Designing a minibinder against a beta-hydroxyacyl-ACP dehydratase

The target is a beta-hydroxyacyl-ACP dehydratase from Planctomycetales.

Target sequence: MPLPQLDRILSIEPGKSVRGAKSLSLAEDYLQDHFPRFPVMPGVLMLESLFQAGAWLLRVSDDFAKPLIELREAKGIKYQGFVAPGDRLEVELSIAKQEGDRFVLKGSGSIDGRTAVTGRLVLERVELATAREASGPYESYVREELRRQWRLLAPPPVA

Starting binder: DYDFDLSLFDGDDDYYSYVYSFDKGDYPFLLAFDILKDGEDYSLQVFIRKNNGWYKLGAAESIDEDELLRIMKSRYDYFDKLR

Computed backbone of the complex, before any changes:
Amino acid sequence: MPLPQLDRILSIEPGKSVRGAKSLSLAEDYLQDHFPRFPVMPGVLMLESLFQAGAWLLRVSDDFAKPLIELREAKGIKYQGFVAPGDRLEVELSIAKQEGDRFVLKGSGSIDGRTAVTGRLVLERVELATAREASGPYESYVREELRRQWRLLAPPPVA
Amino acid sequence: DYDFDLSLFDGDDDYYSYVYSFDKGDYPFLLAFDILKDGEDYSLQVFIRKNNGWYKLGAAESIDEDELLRIMKSRYDYFDKLR
């Protein structure tokens, strides 16, 4: 079952950077057991928010030409302080390096101006066959569904 | 591939994730280690991400450095063998 990880995109500069927001909550089906000393959100949920924002940056940057994005690596993601259910995480990612379809993104997240998470993520654009999607008509379906989701998340057009 | 550096844990409340990607034919997934250092001991939670969701595989609390490294390597090697 997919977890909704972002509530909205606050701003985006295609090919450069993205800012997003998520009010964090426990996913009771997956995360009933917490760290005993720190009974708050597991770090992987903040990491997921970073990944989702980065994925939208990459999708928008090529106008959904290759809209399937995989997280390939995230080593040494540091968490500072703990996040309680209901806290609002603001994330920001920027493209630090690109080699073809492989991107290194620098990411951070904050709660009321306090840094909560930092690190670098390696994301990659993948083909539908590589992502185990059915070929042919499913490519158009997946792209259209992701464009629909983007319309729900995106900031209003700048006048 | 597998690399892990405990030198990042140089404070009392250090908390990190390390995430490794596995391409298992038709079923790619991520293995994640959430690691909290508390004094001389560690707490570890192990997750797998697949099918657009995170699933907790296990946890260990109040373990020393040798046990932490052993568990992480064991979990990594298990999934590496499934390639």

Every structure and outcome here is a model's prediction, not a laboratory measurement.

Problem 1. What happens when the binder takes the substitutions Y16V, N52G and E61P? Its Tyr16 rests on target Gly76 and Lys78, Asn52 touches target Pro2 and pairs backbones with Leu3, and Glu61 meets target Pro36.

Solution. The trio is predicted to boost binding, and this design becomes the parent for the next round. Val16 keeps the Lys78 contact, while both loop positions largely let go. The binder shifts, bringing its Ser17 against target Ile77. The new seating may be what helps, but no single substitution can claim it.

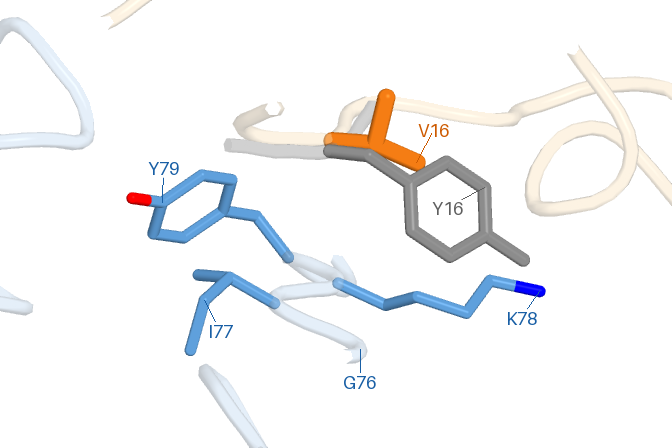
Y16V by target Gly76 through Tyr79, with the old side chain gray, the new one orange and the target blue. Dashes in these pictures mark polar contacts in a single prediction; the text counts only contacts that most of the models share.

Problem 2. Binder Asp34 hydrogen-bonds to the backbone of target Gly43 and Val44, and Gly53 grazes target Pro2. How do D34T and G53Y fare?

Solution. The variant is inferior by the score, so the parent stays. The pose shifts and Tyr53 reaches target Met1 and Leu3, but Thr34 loses both hydrogen bonds. A carboxylate probably suits those backbone amides better than a short hydroxyl.

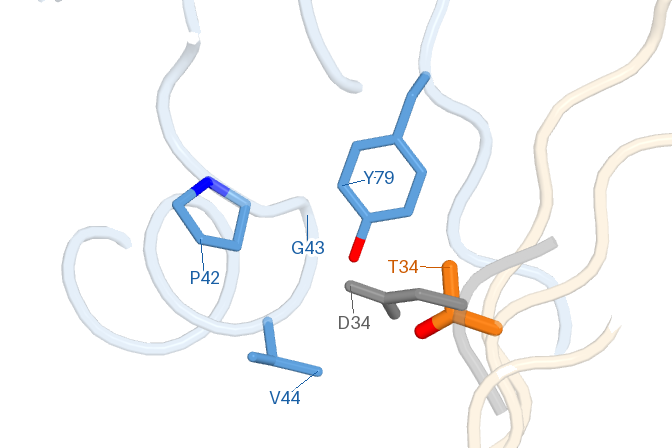
D34T near target Pro42, Gly43, Val44 and Tyr79.

Problem 3. What about R49H and N51D? Binder Arg49 forms a salt bridge with target Glu48 and leans on Phe51, while Asn51 brushes target Pro2.

Solution. Together they are predicted to diminish binding sharply. His49 hardly reaches Glu48, and Asp51 has no lasting contact. Shorter and mostly uncharged, histidine is likely a poor stand-in for arginine.

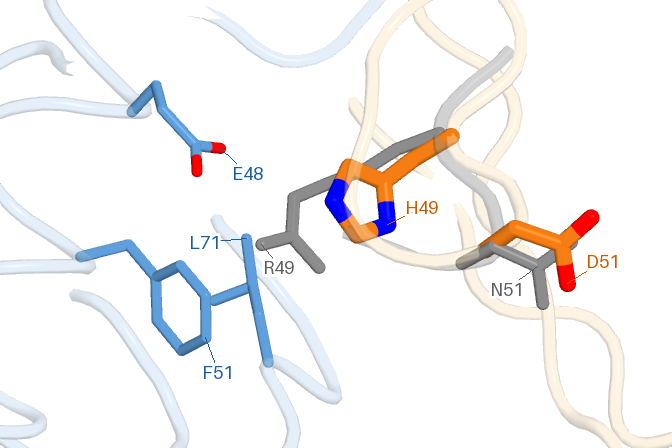
R49H and N51D with target Glu48, Phe51 and Leu71.

Problem 4. What comes of Y15T, L30I and D34M? Binder Tyr15 hydrogen-bonds to target Gly43 and lies against Tyr79 and Phe82. Leu30 touches target Leu71, and Asp34 holds the target backbone.

Solution. By the score, this design is inferior. In a shifted pose, Thr15 keeps only Tyr79, Ile30 still meets Leu71, and Met34 trades hydrogen bonds for nonpolar contact. Losing the polar bonds around Gly43 is a plausible cause.

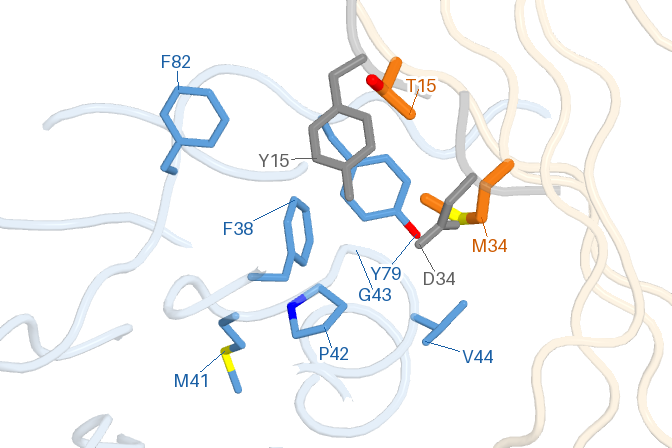
Y15T and D34M amid target Gly43, Val44, Tyr79 and Phe82.

Problem 5. Binder Leu8 sits on target Gly76, Tyr15 among target Gly43, Tyr79 and Phe82, and Arg49 by target Glu48 and Phe51. What do L8E, Y15R and R49K do?

Solution. They are predicted to diminish binding greatly, although Glu8 gains a salt bridge to target Lys78 and Lys49 keeps the one to Glu48. The binder moves, Arg15 exchanges Gly43 and Phe82 for target Met41 and Pro42, and Lys49 misses Phe51. Charge pairing apparently cannot make up for the lost fit.

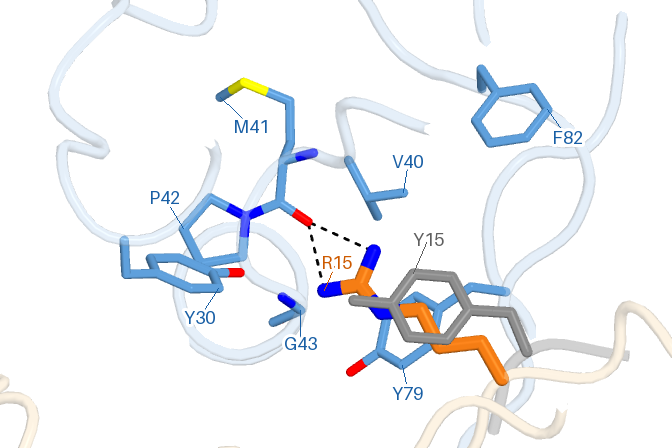
Y15R with target Met41, Pro42, Gly43, Tyr79 and Phe82.

Problem 6. How does the parent take D14S, L30I and D34E? Its loop residue Asp14 pairs with target Lys78, Leu30 meets target Leu71, and Asp34 bonds to target Gly43 and Val44.

Solution. The result is inferior by the score. Glu34 preserves the backbone bonds and adds one to target His34, but Ser14 drops the salt bridge and Ile30 only skims Leu71. Those losses, or glutamate's extra length, may be responsible.

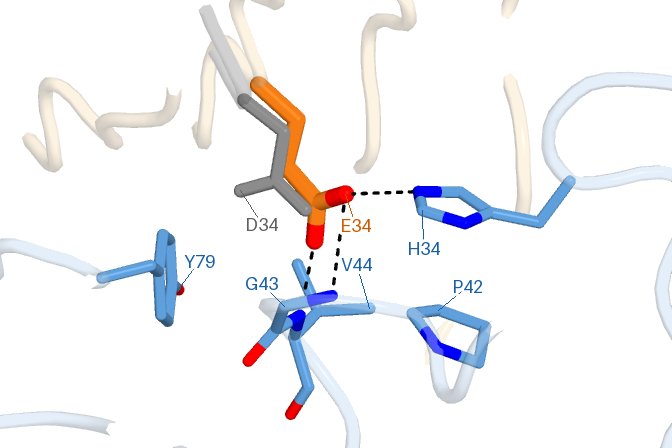
D34E beside target His34, Gly43 and Val44.

Problem 7. What follows from S21P, P28L and F47W? Binder Ser21 hydrogen-bonds to the backbone of target Arg72, Pro28 grazes that arginine, and Phe47 covers target Pro42 and Val44.

Solution. This variant is far inferior by the score. The model cannot place it reliably, so there are no contacts to explain why.

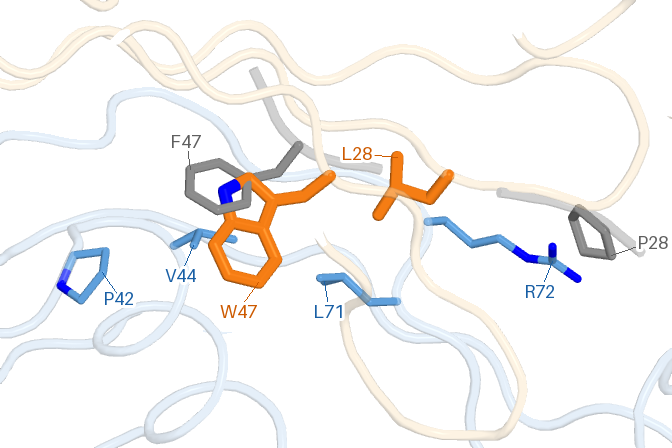
F47W and P28L with target Pro42, Val44, Leu71 and Arg72.

Problem 8. Binder Glu40 sits in a loop without a regular partner, and Gln45, on the third strand, touches target Phe38. What do E40D and Q45E bring?

Solution. The pair is predicted to boost binding and is carried forward. Asp40 stays unengaged, while Glu45 hydrogen-bonds to target His34. A carboxylate is a good acceptor for histidine, making this the likelier contributor, though neither substitution is tested alone.

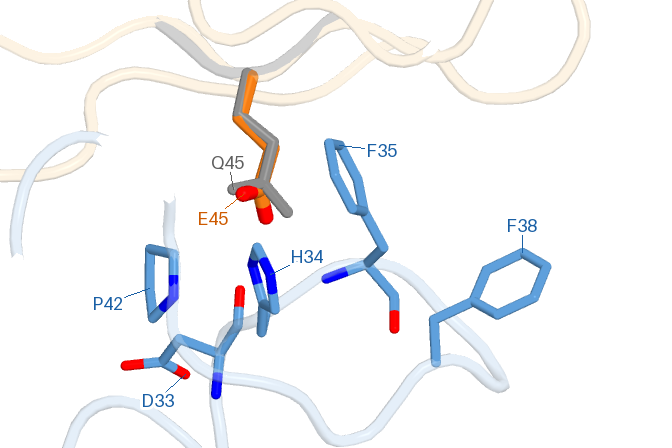
Q45E near target Asp33, His34, Phe35 and Phe38.

Problem 9. Neither Leu44 nor Tyr55, on the binder's third and fourth strands, steadily touches the target. Do L44Q and Y55D matter?

Solution. They are predicted to diminish binding severely, and no dependable pose emerges. These side chains may support the binder's own core, where polar replacements could unsettle the fold.

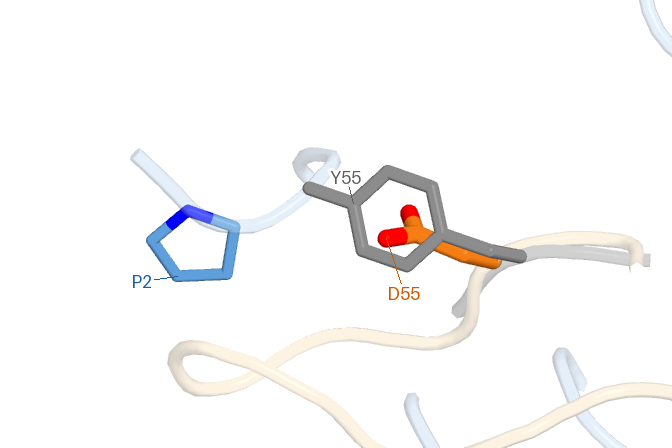
Y55D with target Pro2.

Problem 10. How about S17L and V19L on the first strand? Binder Ser17 nestles against target Ile77 and hydrogen-bonds to Tyr79, while Val19 touches target Ala74.

Solution. The design comes out inferior by the score. Both leucines add nonpolar contacts, including target Leu47, but the hydrogen bond to Tyr79 disappears. Small size and a hydroxyl may count for more here than added bulk.

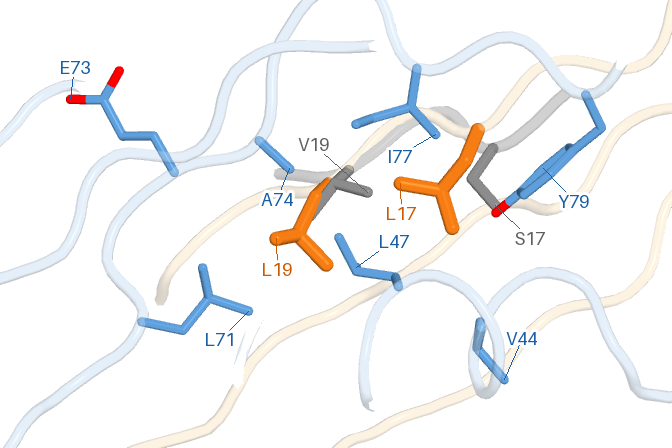
S17L and V19L against target Leu47, Ala74, Ile77 and Tyr79.

Problem 11. Binder Asp14 and Val16 both engage target Lys78, and Leu30 rests on target Leu71. What is the effect of D14L, V16A and L30E?

Solution. By the score the variant is far inferior, and its placement is uncertain. Removing an acid beside a lysine while putting one beside a leucine could be costly at both sites.

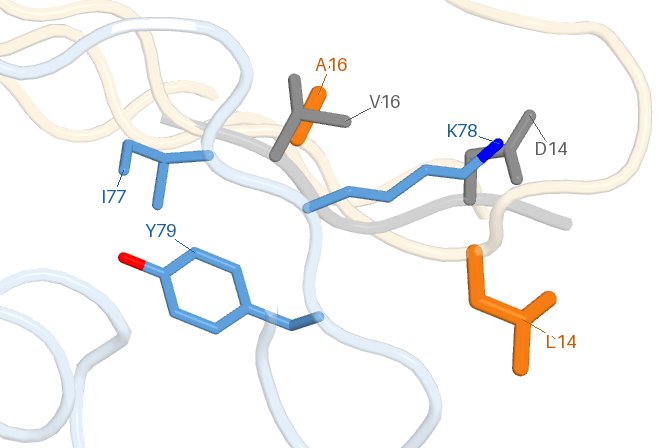
D14L and V16A, laid onto the parent's pose, by target Ile77, Lys78 and Tyr79.

Problem 12. What of L36W and G53I? Binder Leu36 contacts target Phe82, and Gly53 has no steady partner now.

Solution. These are predicted to diminish binding markedly. Trp36 keeps Phe82 and adds target Pro36 and Pro39, while Ile53 grazes target Pro2. Binder Tyr15 loses Phe82, suggesting that the large indole crowds its neighbors.

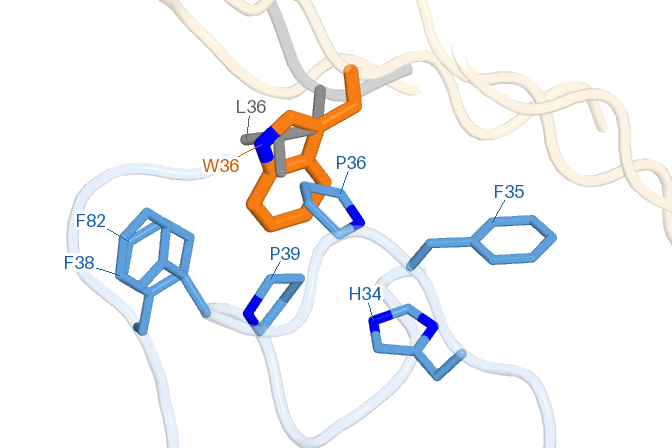
L36W among target Pro36, Phe38, Pro39 and Phe82.

Problem 13. Binder Leu30, Glu45 and Phe47 meet target Leu71, His34 and Val44, respectively. Where do L30R, E45A and F47N lead?

Solution. The design is far inferior by the score and has no trustworthy pose. Two hydrophobic side chains turn polar and a hydrogen-bond acceptor vanishes, any of which might be to blame.

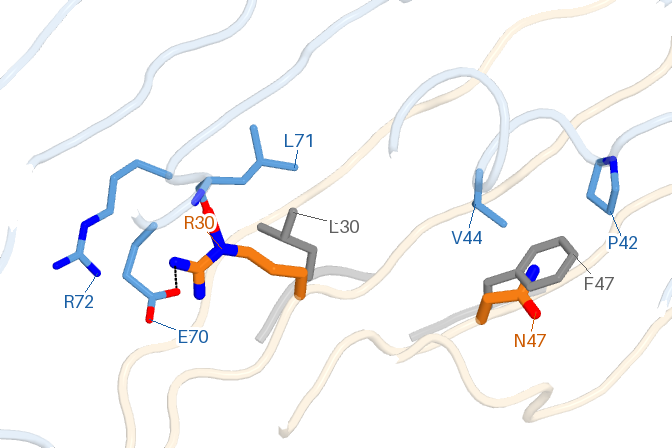
L30R and F47N with target Pro42, Val44 and Leu71.

Problem 14. What do S17V and L30A change? Binder Ser17 pairs backbones with target Ile77 and hydrogen-bonds to Tyr79, and Leu30 leans on target Leu71.

Solution. They are predicted to diminish binding steeply. Val17 touches target Gly43 and Tyr79 but makes neither bond, and Ala30 falls short of Leu71. Both losses probably loosen the sheet's hold.

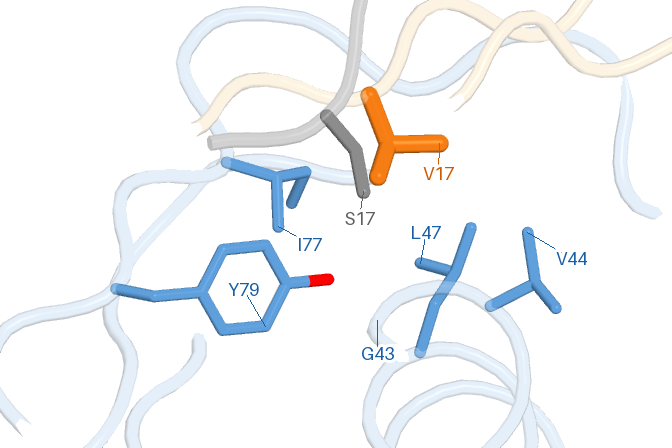
S17V near target Gly43, Ile77 and Tyr79.

Problem 15. In the current parent, Ser21 and Pro28 only brush target Arg72. How do S21P and P28F perform?

Solution. This variant is superior by the score and becomes the parent. Pro21 makes only glancing contact, while Phe28 lies against target Glu70 and Arg72, plausibly giving their long side chains a broad surface to rest on. S21P also appears in round 7, so its companions seem to matter.

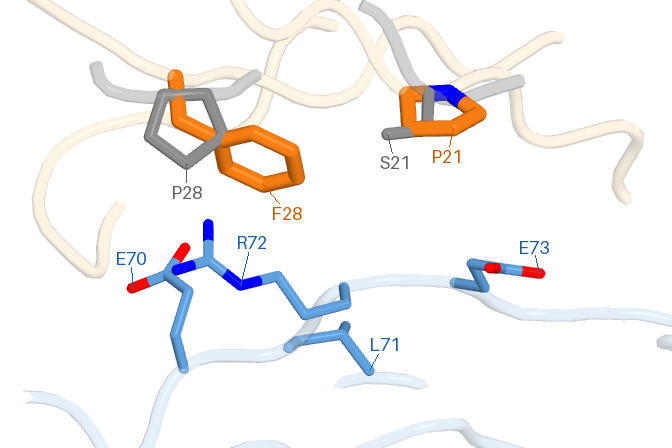
P28F and S21P along target Glu70 through Glu73.

Problem 16. What happens with D41R, F47W and A60G? Binder Phe47 touches target Val44, while Asp41 and Ala60 have no lasting contacts.

Solution. Predicted binding is essentially unchanged, and the parent stays. Trp47 keeps Val44 and adds target Pro42, and the other two remain unengaged. Tryptophan seems tolerated, which points to P28L or the particular combination as the trouble in round 7.

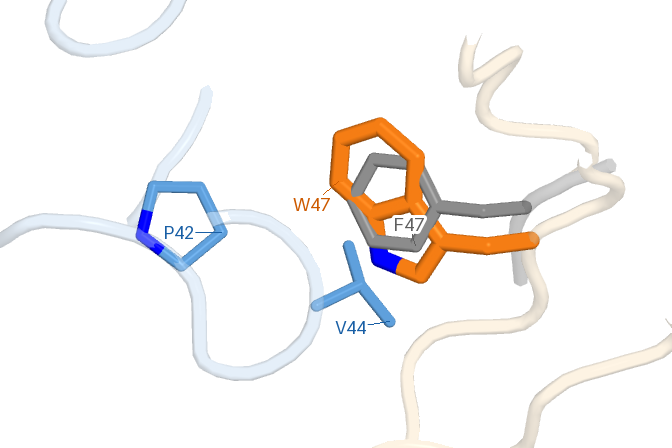
F47W beside target Pro42 and Val44.

Problem 17. Binder Ser43 sits against target Phe35, while Ser74 and Lys81, in the binder's helix, make no steady target contact. What do S43D, S74E and K81S yield?

Solution. The set is predicted to diminish binding heavily, leaving the pose unresolved. A charge against the phenyl ring may be unfavorable, but effects on the helix cannot be excluded.

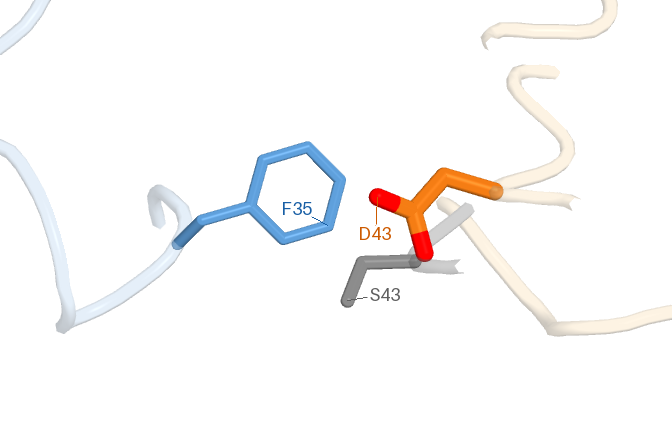
S43D, laid onto the parent's pose, next to target Phe35.

Problem 18. How do D13N and K56F play out? Binder Asp13 forms a salt bridge with target Lys78, and Lys56 hydrogen-bonds to the backbone of target Asp33.

Solution. The variant is far inferior by the score. The binder shifts and neither new residue holds a contact, suggesting that the two charged side chains help anchor it.

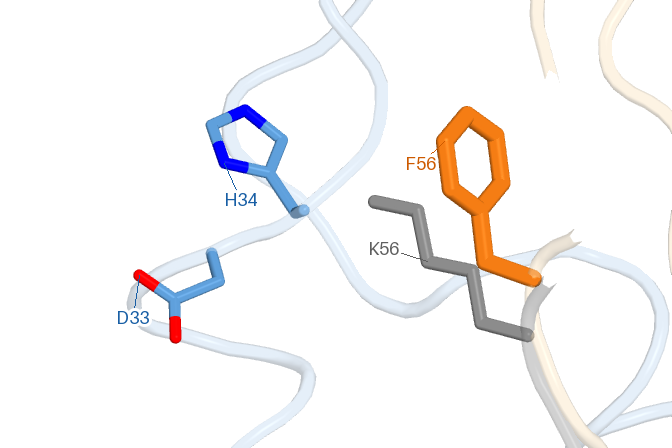
K56F near target Asp33 and His34.

The best design comes from round 15 and carries Y16V, S21P, P28F, E40D, Q45E, N52G and E61P. It is far superior to the start by the score, and its interface is predicted with confidence.

Final binder: DYDFDLSLFDGDDDYVSYVYPFDKGDYFFLLAFDILKDGDDYSLEVFIRKNGGWYKLGAAPSIDEDELLRIMKSRYDYFDKLR

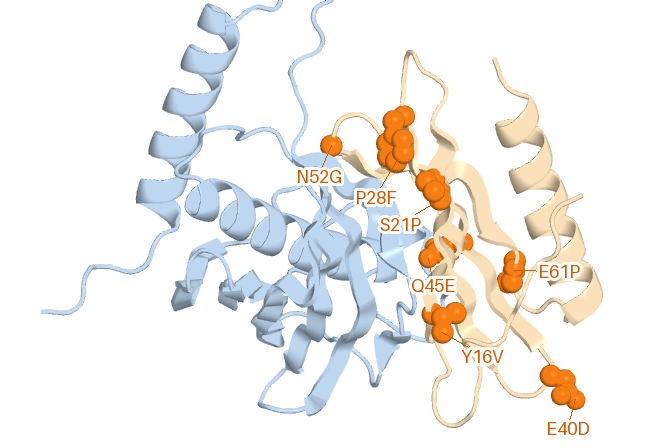
The final complex, with the target pale blue, the binder pale orange and side chains that differ from the start as orange spheres.

The predictions favor a binder whose first strand pairs with the target's backbone at Ile77 and Tyr79, with an aromatic Tyr15 and a small, hydrogen-bonding Ser17. On the binder's sheet they favor hydrophobic side chains: Phe28 against target Glu70 and Arg72, Leu30 on target Leu71, Leu36 on target Phe38, and Phe47 and Trp54 over target Val44.

They also favor well-matched polar partners. Binder Asp34 faces the backbone of target Gly43 and Val44, Glu45 meets target His34, Asp38 pairs with target Arg37, and Asp10 and Asp13 share target Lys78. Among the binder's basic residues, Arg49 bridges to target Glu48 and Lys56 reaches target Asp33.

Since every round combines substitutions, the cautions are inferences. The predictions disfavor stripping those polar contacts, enlarging binder positions 17 or 36, shrinking or charging position 30, placing an acid at 43, and making likely core residues such as Leu44 and Tyr55 more polar.